# Reading a nanobody interface, one substitution at a time

The target is a cytosolic protein from the bacterial family Bacillaceae, or possibly one domain of it. Its binding site lies mostly across beta strands, bordered by loops and a short stretch of helix.

Target sequence: MPILRPIMGRFEKQCETSDQHLDPTLQTRYYKKNSSELFLLLEQLLRRKQNLRIISSSREHGEIAAELNGAKKCFAVITVTGLMPLETAVDITISTEQSSPLGIYPTLKKELLSLYDAINNEFEFIGAGRYGNK

The binder is a nanobody of 119 residues, with binding loops CDR1, CDR2 and CDR3.

Starting sequence: QVQLVESGGGLVQPGGSLRLSCAASGSVSRLHRMGWYRQAPGEQRESVASMNRHGSAYYADSVKGRFTISRDNAKNTVALQMNSLKPEDTAVYYCHALQYRGYNILQYWGQGTQVTVSS

This is the structural model for those sequences.
Amino acid sequence: MPILRPIMGRFEKQCETSDQHLDPTLQTRYYKKNSSELFLLLEQLLRRKQNLRIISSSREHGEIAAELNGAKKCFAVITVTGLMPLETAVDITISTEQSSPLGIYPTLKKELLSLYDAINNEFEFIGAGRYGNK
Amino acid sequence: QVQLVESGGGLVQPGGSLRLSCAASGSVSRLHRMGWYRQAPGEQRESVASMNRHGSAYYADSVKGRFTISRDNAKNTVALQMNSLKPEDTAVYYCHALQYRGYNILQYWGQGTQVTVSS
């Protein structure tokens, strides 16, 4: 009788950030820039990124949805939230409808962190997880 | 498929308060944004307030400072505390949810709950 695999984290089809995420690399990142300006510049950064196509962009809600066409097709939702004039949170959710024999979550996490790397290169990072992770 | 059920509407005098509540059921995983729209007779449906799953809130200018949106992601509920109500707030209030499924942007609507502000 084959052993049924339980639903494991490796097979999750969604990877997202939060302030209290158990994985420190997936904690919400904060940047020293006005939220409206960060949103506009982030939108421009994403339009220049290869293999990324913006599906929708809402300045009103601080949200950008995009298709990522790397090794697997993924969909990102990036949220920009202003807390103080120079304190802006960026959250990322990556999801997919595709699967991988060894699980798709590591691929989603890699895509998510690649987006954060690009954002960190453009904006001044000030901390993560409400600054418990600097 | 997501079903949204509103409650909490009614008749209230000007200056009064009401609390609307909405519960989502069905395929509710990762509802990204939940909120409220309203529609008065003969008018277009307009956005009132919304909150994304990370806690960022939007308010229409006409309700800022009077209405407060809150959301419980674990229960997939959203609520709207409406204070200092005016006759102009009279409308059918609809719960709304937005879900990203790939590049498809899915929207769901409740059946609506009547709010009437009148003497």

Numbering runs sequentially along each chain and follows no antibody scheme. Each design alters the parent sequence, meaning the best one so far. All structures and binding effects are computed, not measured, and may be mistaken.

## CDR3 and the patch around target I55

Does I105->Y in CDR3 compromise binding relative to the starting sequence?

Result: Yes, predicted binding is far weaker. Binder I105 only grazes target I55 and S56, yet with tyrosine the nanobody cannot be placed reliably. The ring may be too bulky, though no contacts are available to confirm that.

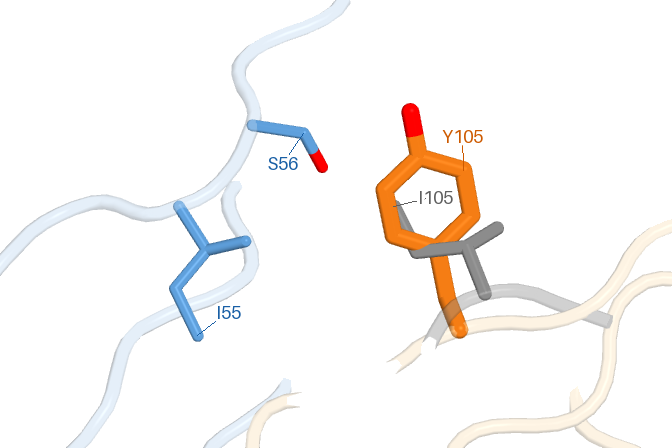
I105->Y near target I55 and S56, with the old side chain in gray, the new one in orange and target residues in blue. Each close-up shows one of several predicted models, with close polar atoms joined by dashes; some don't hold up in repeat predictions, and the text doesn't count them.

What consequence does Y103->G have for binding?

Result: Essentially none is predicted, and the parent sequence stays. Binder Y103 rests against target I55 and F75, which glycine hardly reaches. A new hydrogen bond from the backbone of binder G102 to target E97 may offset the lost packing.

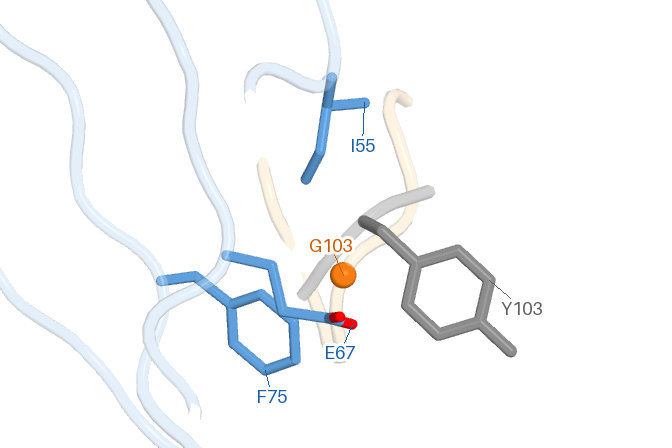
Y103->G beside target I55, E67 and F75.

## The binding loops across the strands

Would H54->G in CDR2 hurt the binder's grip?

Result: No, it is predicted to improve it, and G54 joins the parent sequence. The histidine lies against target T79 and D91, whereas glycine only brushes them. Binder N52 now hydrogen-bonds to the backbone of target H61, and binder N52 and Y100 settle against target E63, although binder H32 loses its hydrogen bond there. Removing the side chain probably lets its neighbors sit better.

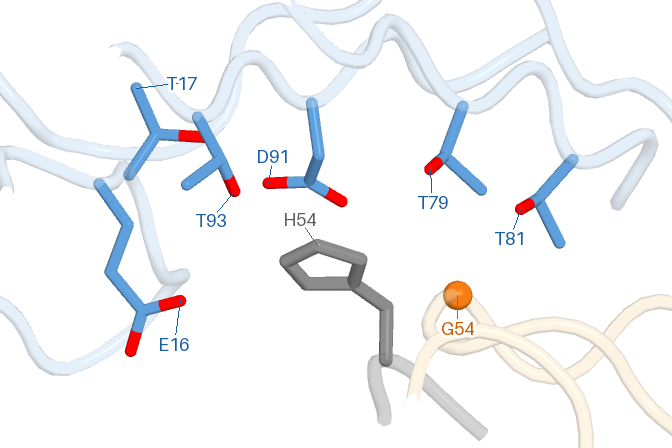
H54->G with target E16, T17, T79, T81, D91 and T93.

Does N104->R in CDR3 compromise binding relative to the parent sequence?

Result: Yes, the prediction is much worse. Binder N104 has no lasting target contact, and arginine only skims target E97. Meanwhile binder Y100 loses its packing with target E63, and binder Y103 its hydrogen bond to target K73. Placing a positive charge near an acid does not guarantee a salt bridge.

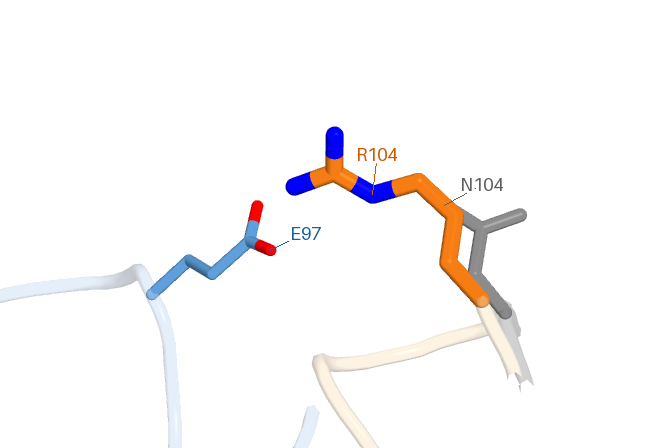
N104->R near target E97.

What does H32->Y in CDR1 do to binding?

Result: Predicted binding becomes far weaker. Binder H32 sits against target V77, while the tyrosine variant finds no dependable binding arrangement. The larger ring may not fit.

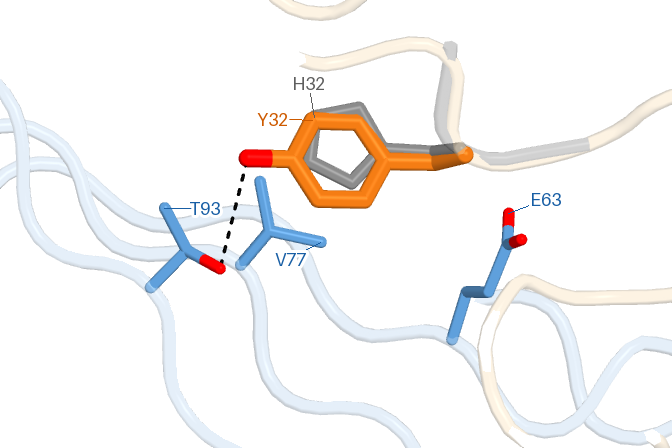
H32->Y with target E63, V77 and T93.

Would S56->G in CDR2 loosen the binder's hold?

Result: No, a firmer hold is expected, and G56 is carried forward alongside G54. The serine presses against target T81. Glycine makes little contact there, but binder N52 gains a hydrogen bond to that threonine. Again, a smaller residue seems to make room for a neighbor.

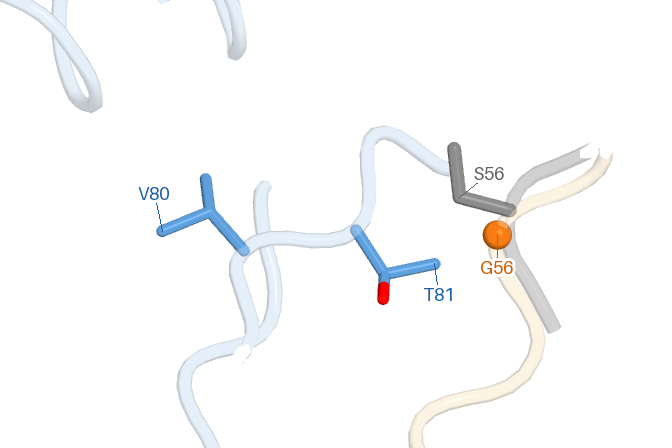
Binder S56->G beside target V80 and T81.

## CDR1 and target E63

Does R33->P compromise binding?

Result: Yes, predicted binding is weaker. Proline still lies against target H61 and E63, but cannot replace arginine's salt bridge to E63. Binder S50 also loses its hydrogen bond to target H61, and binder N52 and Y58 lose packing. Gains elsewhere, including a hydrogen bond from binder H32 to target E63, apparently do not compensate.

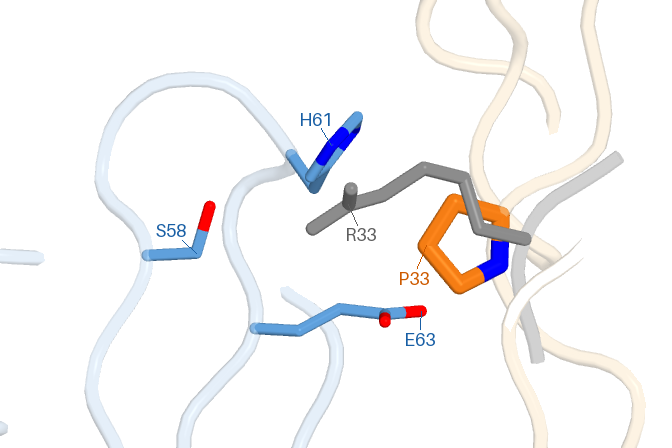
R33->P with target S58, H61 and E63.

What consequence does H32->F have for binding?

Result: Modelled binding weakens sharply. Phenylalanine keeps the contact with target V77 and also leans on target E63. Binder Y100 loses its hydrogen bond to that glutamate, and binder N52 its bond to target T81, though binder R30 gains a salt bridge to target E97. Taken with H32->Y, this suggests that a six-membered ring crowds the polar contacts nearby.

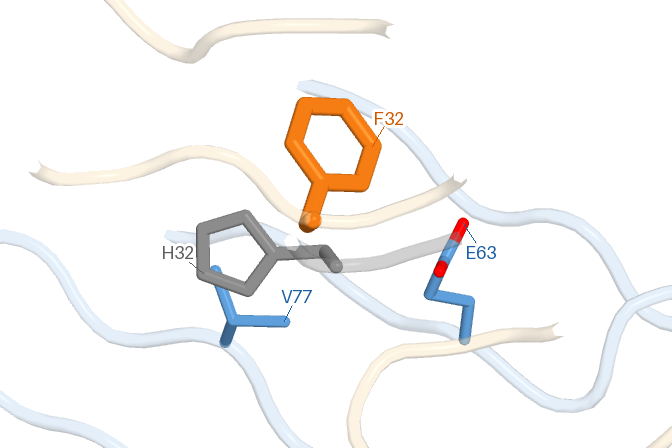
H32->F beside target E63 and V77.

## CDR2 and the surface around target T79

Would G54->S hurt the binder's grip?

Result: Yes, it is predicted to weaken it greatly. Where glycine makes only faint contact, serine hydrogen-bonds to the backbone of target T17 and touches target D91. However, binder N52 loses its hydrogen bonds to target H61 and T81 and its packing with target E63. The local gain appears to cost more useful contacts nearby.

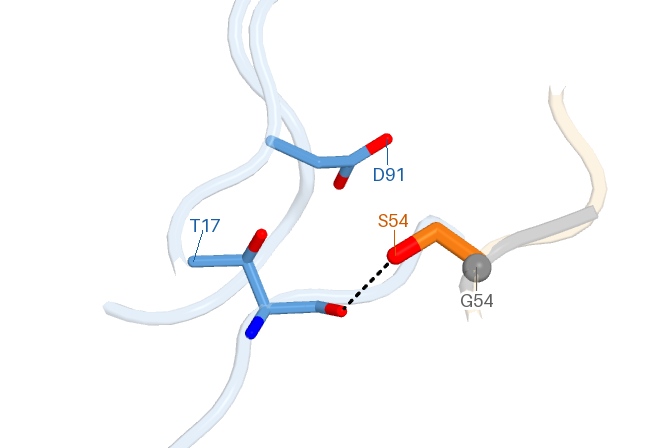
G54->S near target T17 and D91, with the old binder laid onto the new pose.

Does N52->F compromise binding relative to the parent sequence?

Result: Yes, severely, according to the prediction. Binder N52 hydrogen-bonds to the target's H61 backbone and T81 while resting against its E63 and T79. Phenylalanine lies against target T79 and D91, and the nanobody shifts. The likely problem is that a nonpolar ring cannot supply the amide's hydrogen bonds.

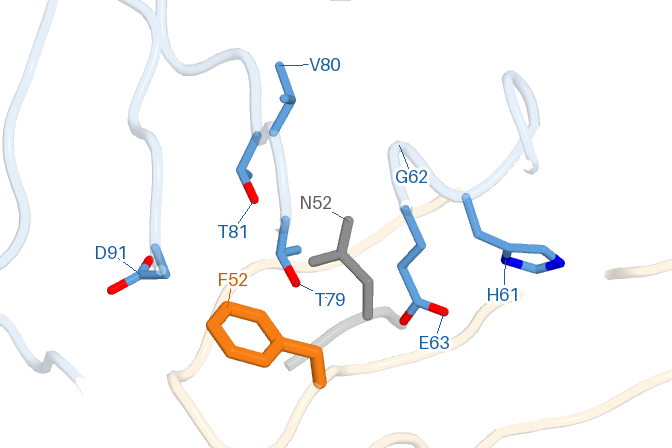
N52->F with target H61, G62, E63, T79, V80, T81 and D91.

## CDR3 and target E67 and K73

How does Y103->F affect binding?

Result: Predicted binding becomes weaker. The ring still meets target I55, E67 and F75, and adds target R53, but without the hydroxyl the hydrogen bonds to target E67 and K73 disappear. Binder N52 also loses contacts. Glycine is tolerated here in the starting sequence, which lacks those bonds, so the hydroxyl's value may depend on how the rest of the binder sits.

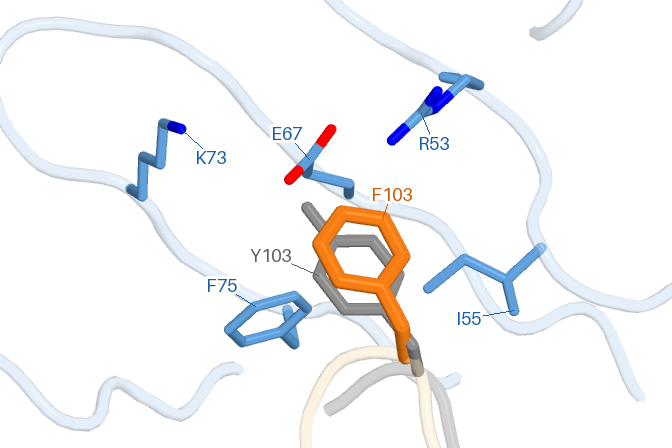
Y103->F with target R53, I55, E67, K73 and F75.

Would I105->P loosen the binder's hold?

Result: Yes, a much weaker hold is expected. Isoleucine just brushes target S56, and proline makes no stable contact. Binder Y103 loses its packing with target I55 and its hydrogen bond to target E67, although binder R101 gains a salt bridge to target E97. As with tyrosine at this position, the cost may lie in disturbing the shape of CDR3.

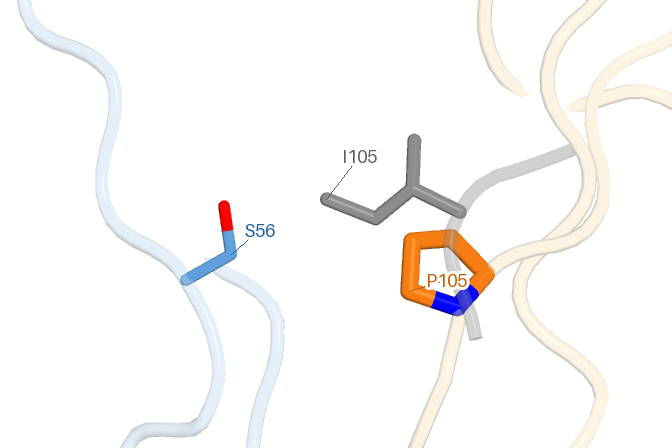
I105->P near target S56.

## CDR1 and the edge near target Q14

Does S29->F compromise binding?

Result: No, it is a predicted improvement, and F29 enters the parent sequence. Serine has no persistent contact, whereas phenylalanine reaches target Q14, S95 and E97. The backbones of binder V28 and R30 gain hydrogen bonds to target Q14, and binder R33 gains one to target H61. The ring seems to cover unused surface and steady the loop, even though its partners are polar.

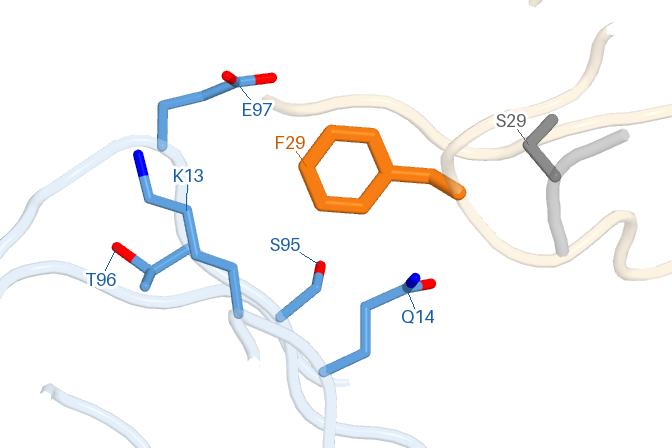
S29->F with target K13, Q14, S95, T96 and E97.

## CDR3 and CDR2 over the central strands

What consequence does Y100->L in CDR3 have for binding?

Result: Computed binding becomes far weaker. Binder Y100 covers target A65 and V77 and hydrogen-bonds to target E63. With leucine, no reliable complex emerges, plausibly because it has neither the ring's reach nor its hydroxyl.

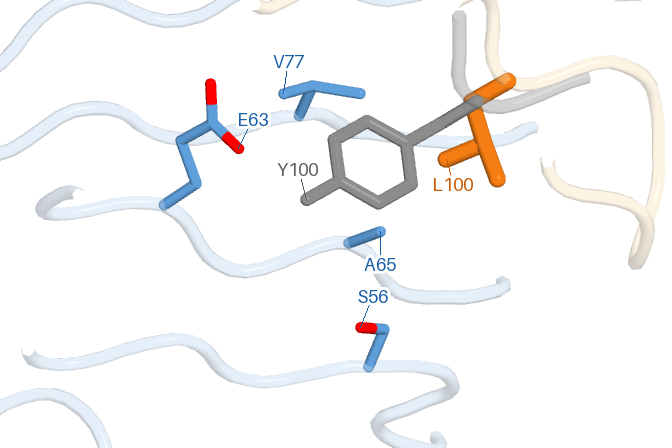
Y100->L near target S56, E63, A65 and V77, with the variant laid onto the earlier design's pose.

Would G54->E in CDR2 hurt the binder's grip?

Result: Yes, a large loss is predicted. Glycine sits lightly by target T79, T81 and D91, while the glutamate variant cannot be positioned with confidence. Repulsion from target D91 may contribute, but histidine and serine also fare worse than glycine, which points to limited space or a backbone shape that suits glycine.

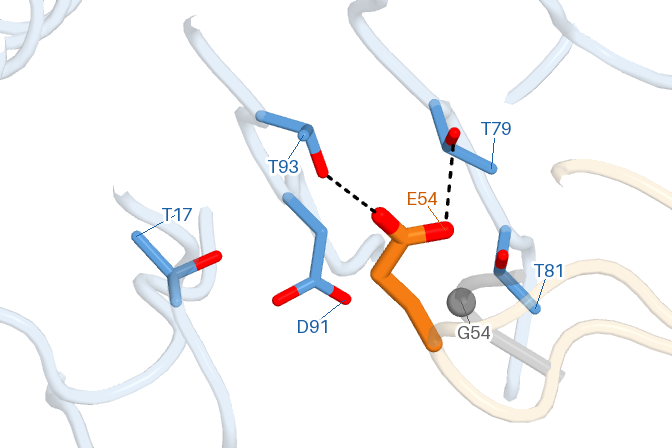
G54->E with target T17, T79, T81, D91 and T93.

Does G56->T compromise binding relative to the parent sequence?

Result: Yes, predicted binding falls steeply. In this parent, the backbone of binder G56 hydrogen-bonds to target T81. Threonine bonds to target T81 and the backbone of target V80, and binder G54 gains a backbone bond to T81 too. These contacts do not explain the loss, though serine also trails glycine here.

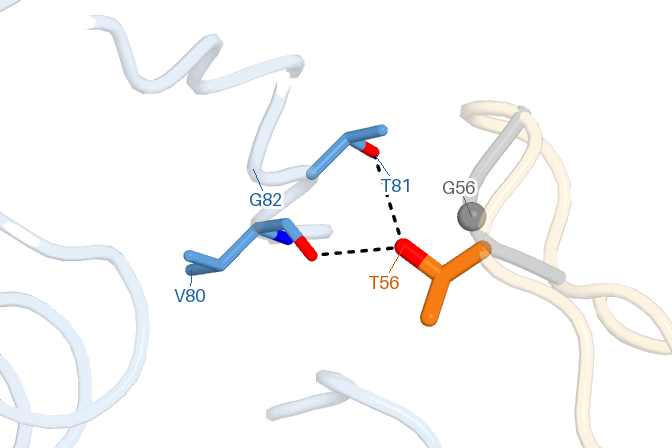
G56->T beside target V80, T81 and G82.

## The interface as a whole

The best design is S29->F/H54->G/S56->G. It is predicted to bind far better than the starting sequence, and its interface is modelled with confidence.

Final sequence: QVQLVESGGGLVQPGGSLRLSCAASGSVFRLHRMGWYRQAPGEQRESVASMNRGGGAYYADSVKGRFTISRDNAKNTVALQMNSLKPEDTAVYYCHALQYRGYNILQYWGQGTQVTVSS

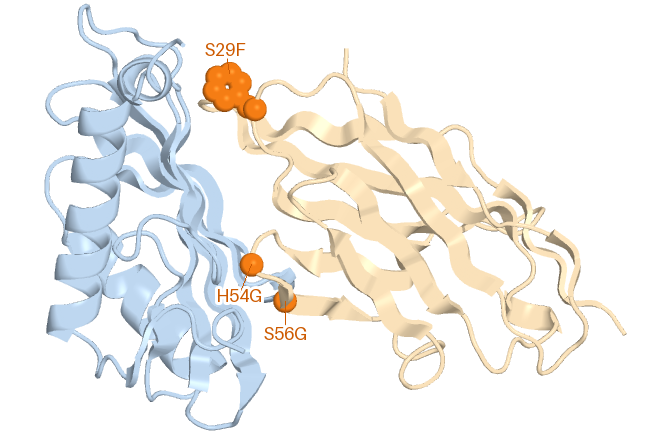
The final complex, with the target in pale blue, the binder in pale orange and the side chains that differ from the start as orange spheres.

The predictions favor a binder organized around target H61 and E63. That means a positive side chain at binder position 33 for the salt bridge, a small hydrogen-bonding amide at 52, and a tyrosine at 100 that bonds to target E63 while covering target A65 and V77. Toward the edges, they favor phenylalanine at binder position 29, against target Q14, and tyrosine over phenylalanine at 103 when its hydroxyl can reach target E67 and K73.

Elsewhere on the binder, they favor glycine at 54 and 56, histidine at 32, and the original N104 and I105 despite their scant contact. The changes to avoid are larger rings at 32, phenylalanine at 52, leucine at 100, proline at 33 or 105, arginine at 104, tyrosine at 105, and side chains at 54 or 56, even ones that add hydrogen bonds of their own.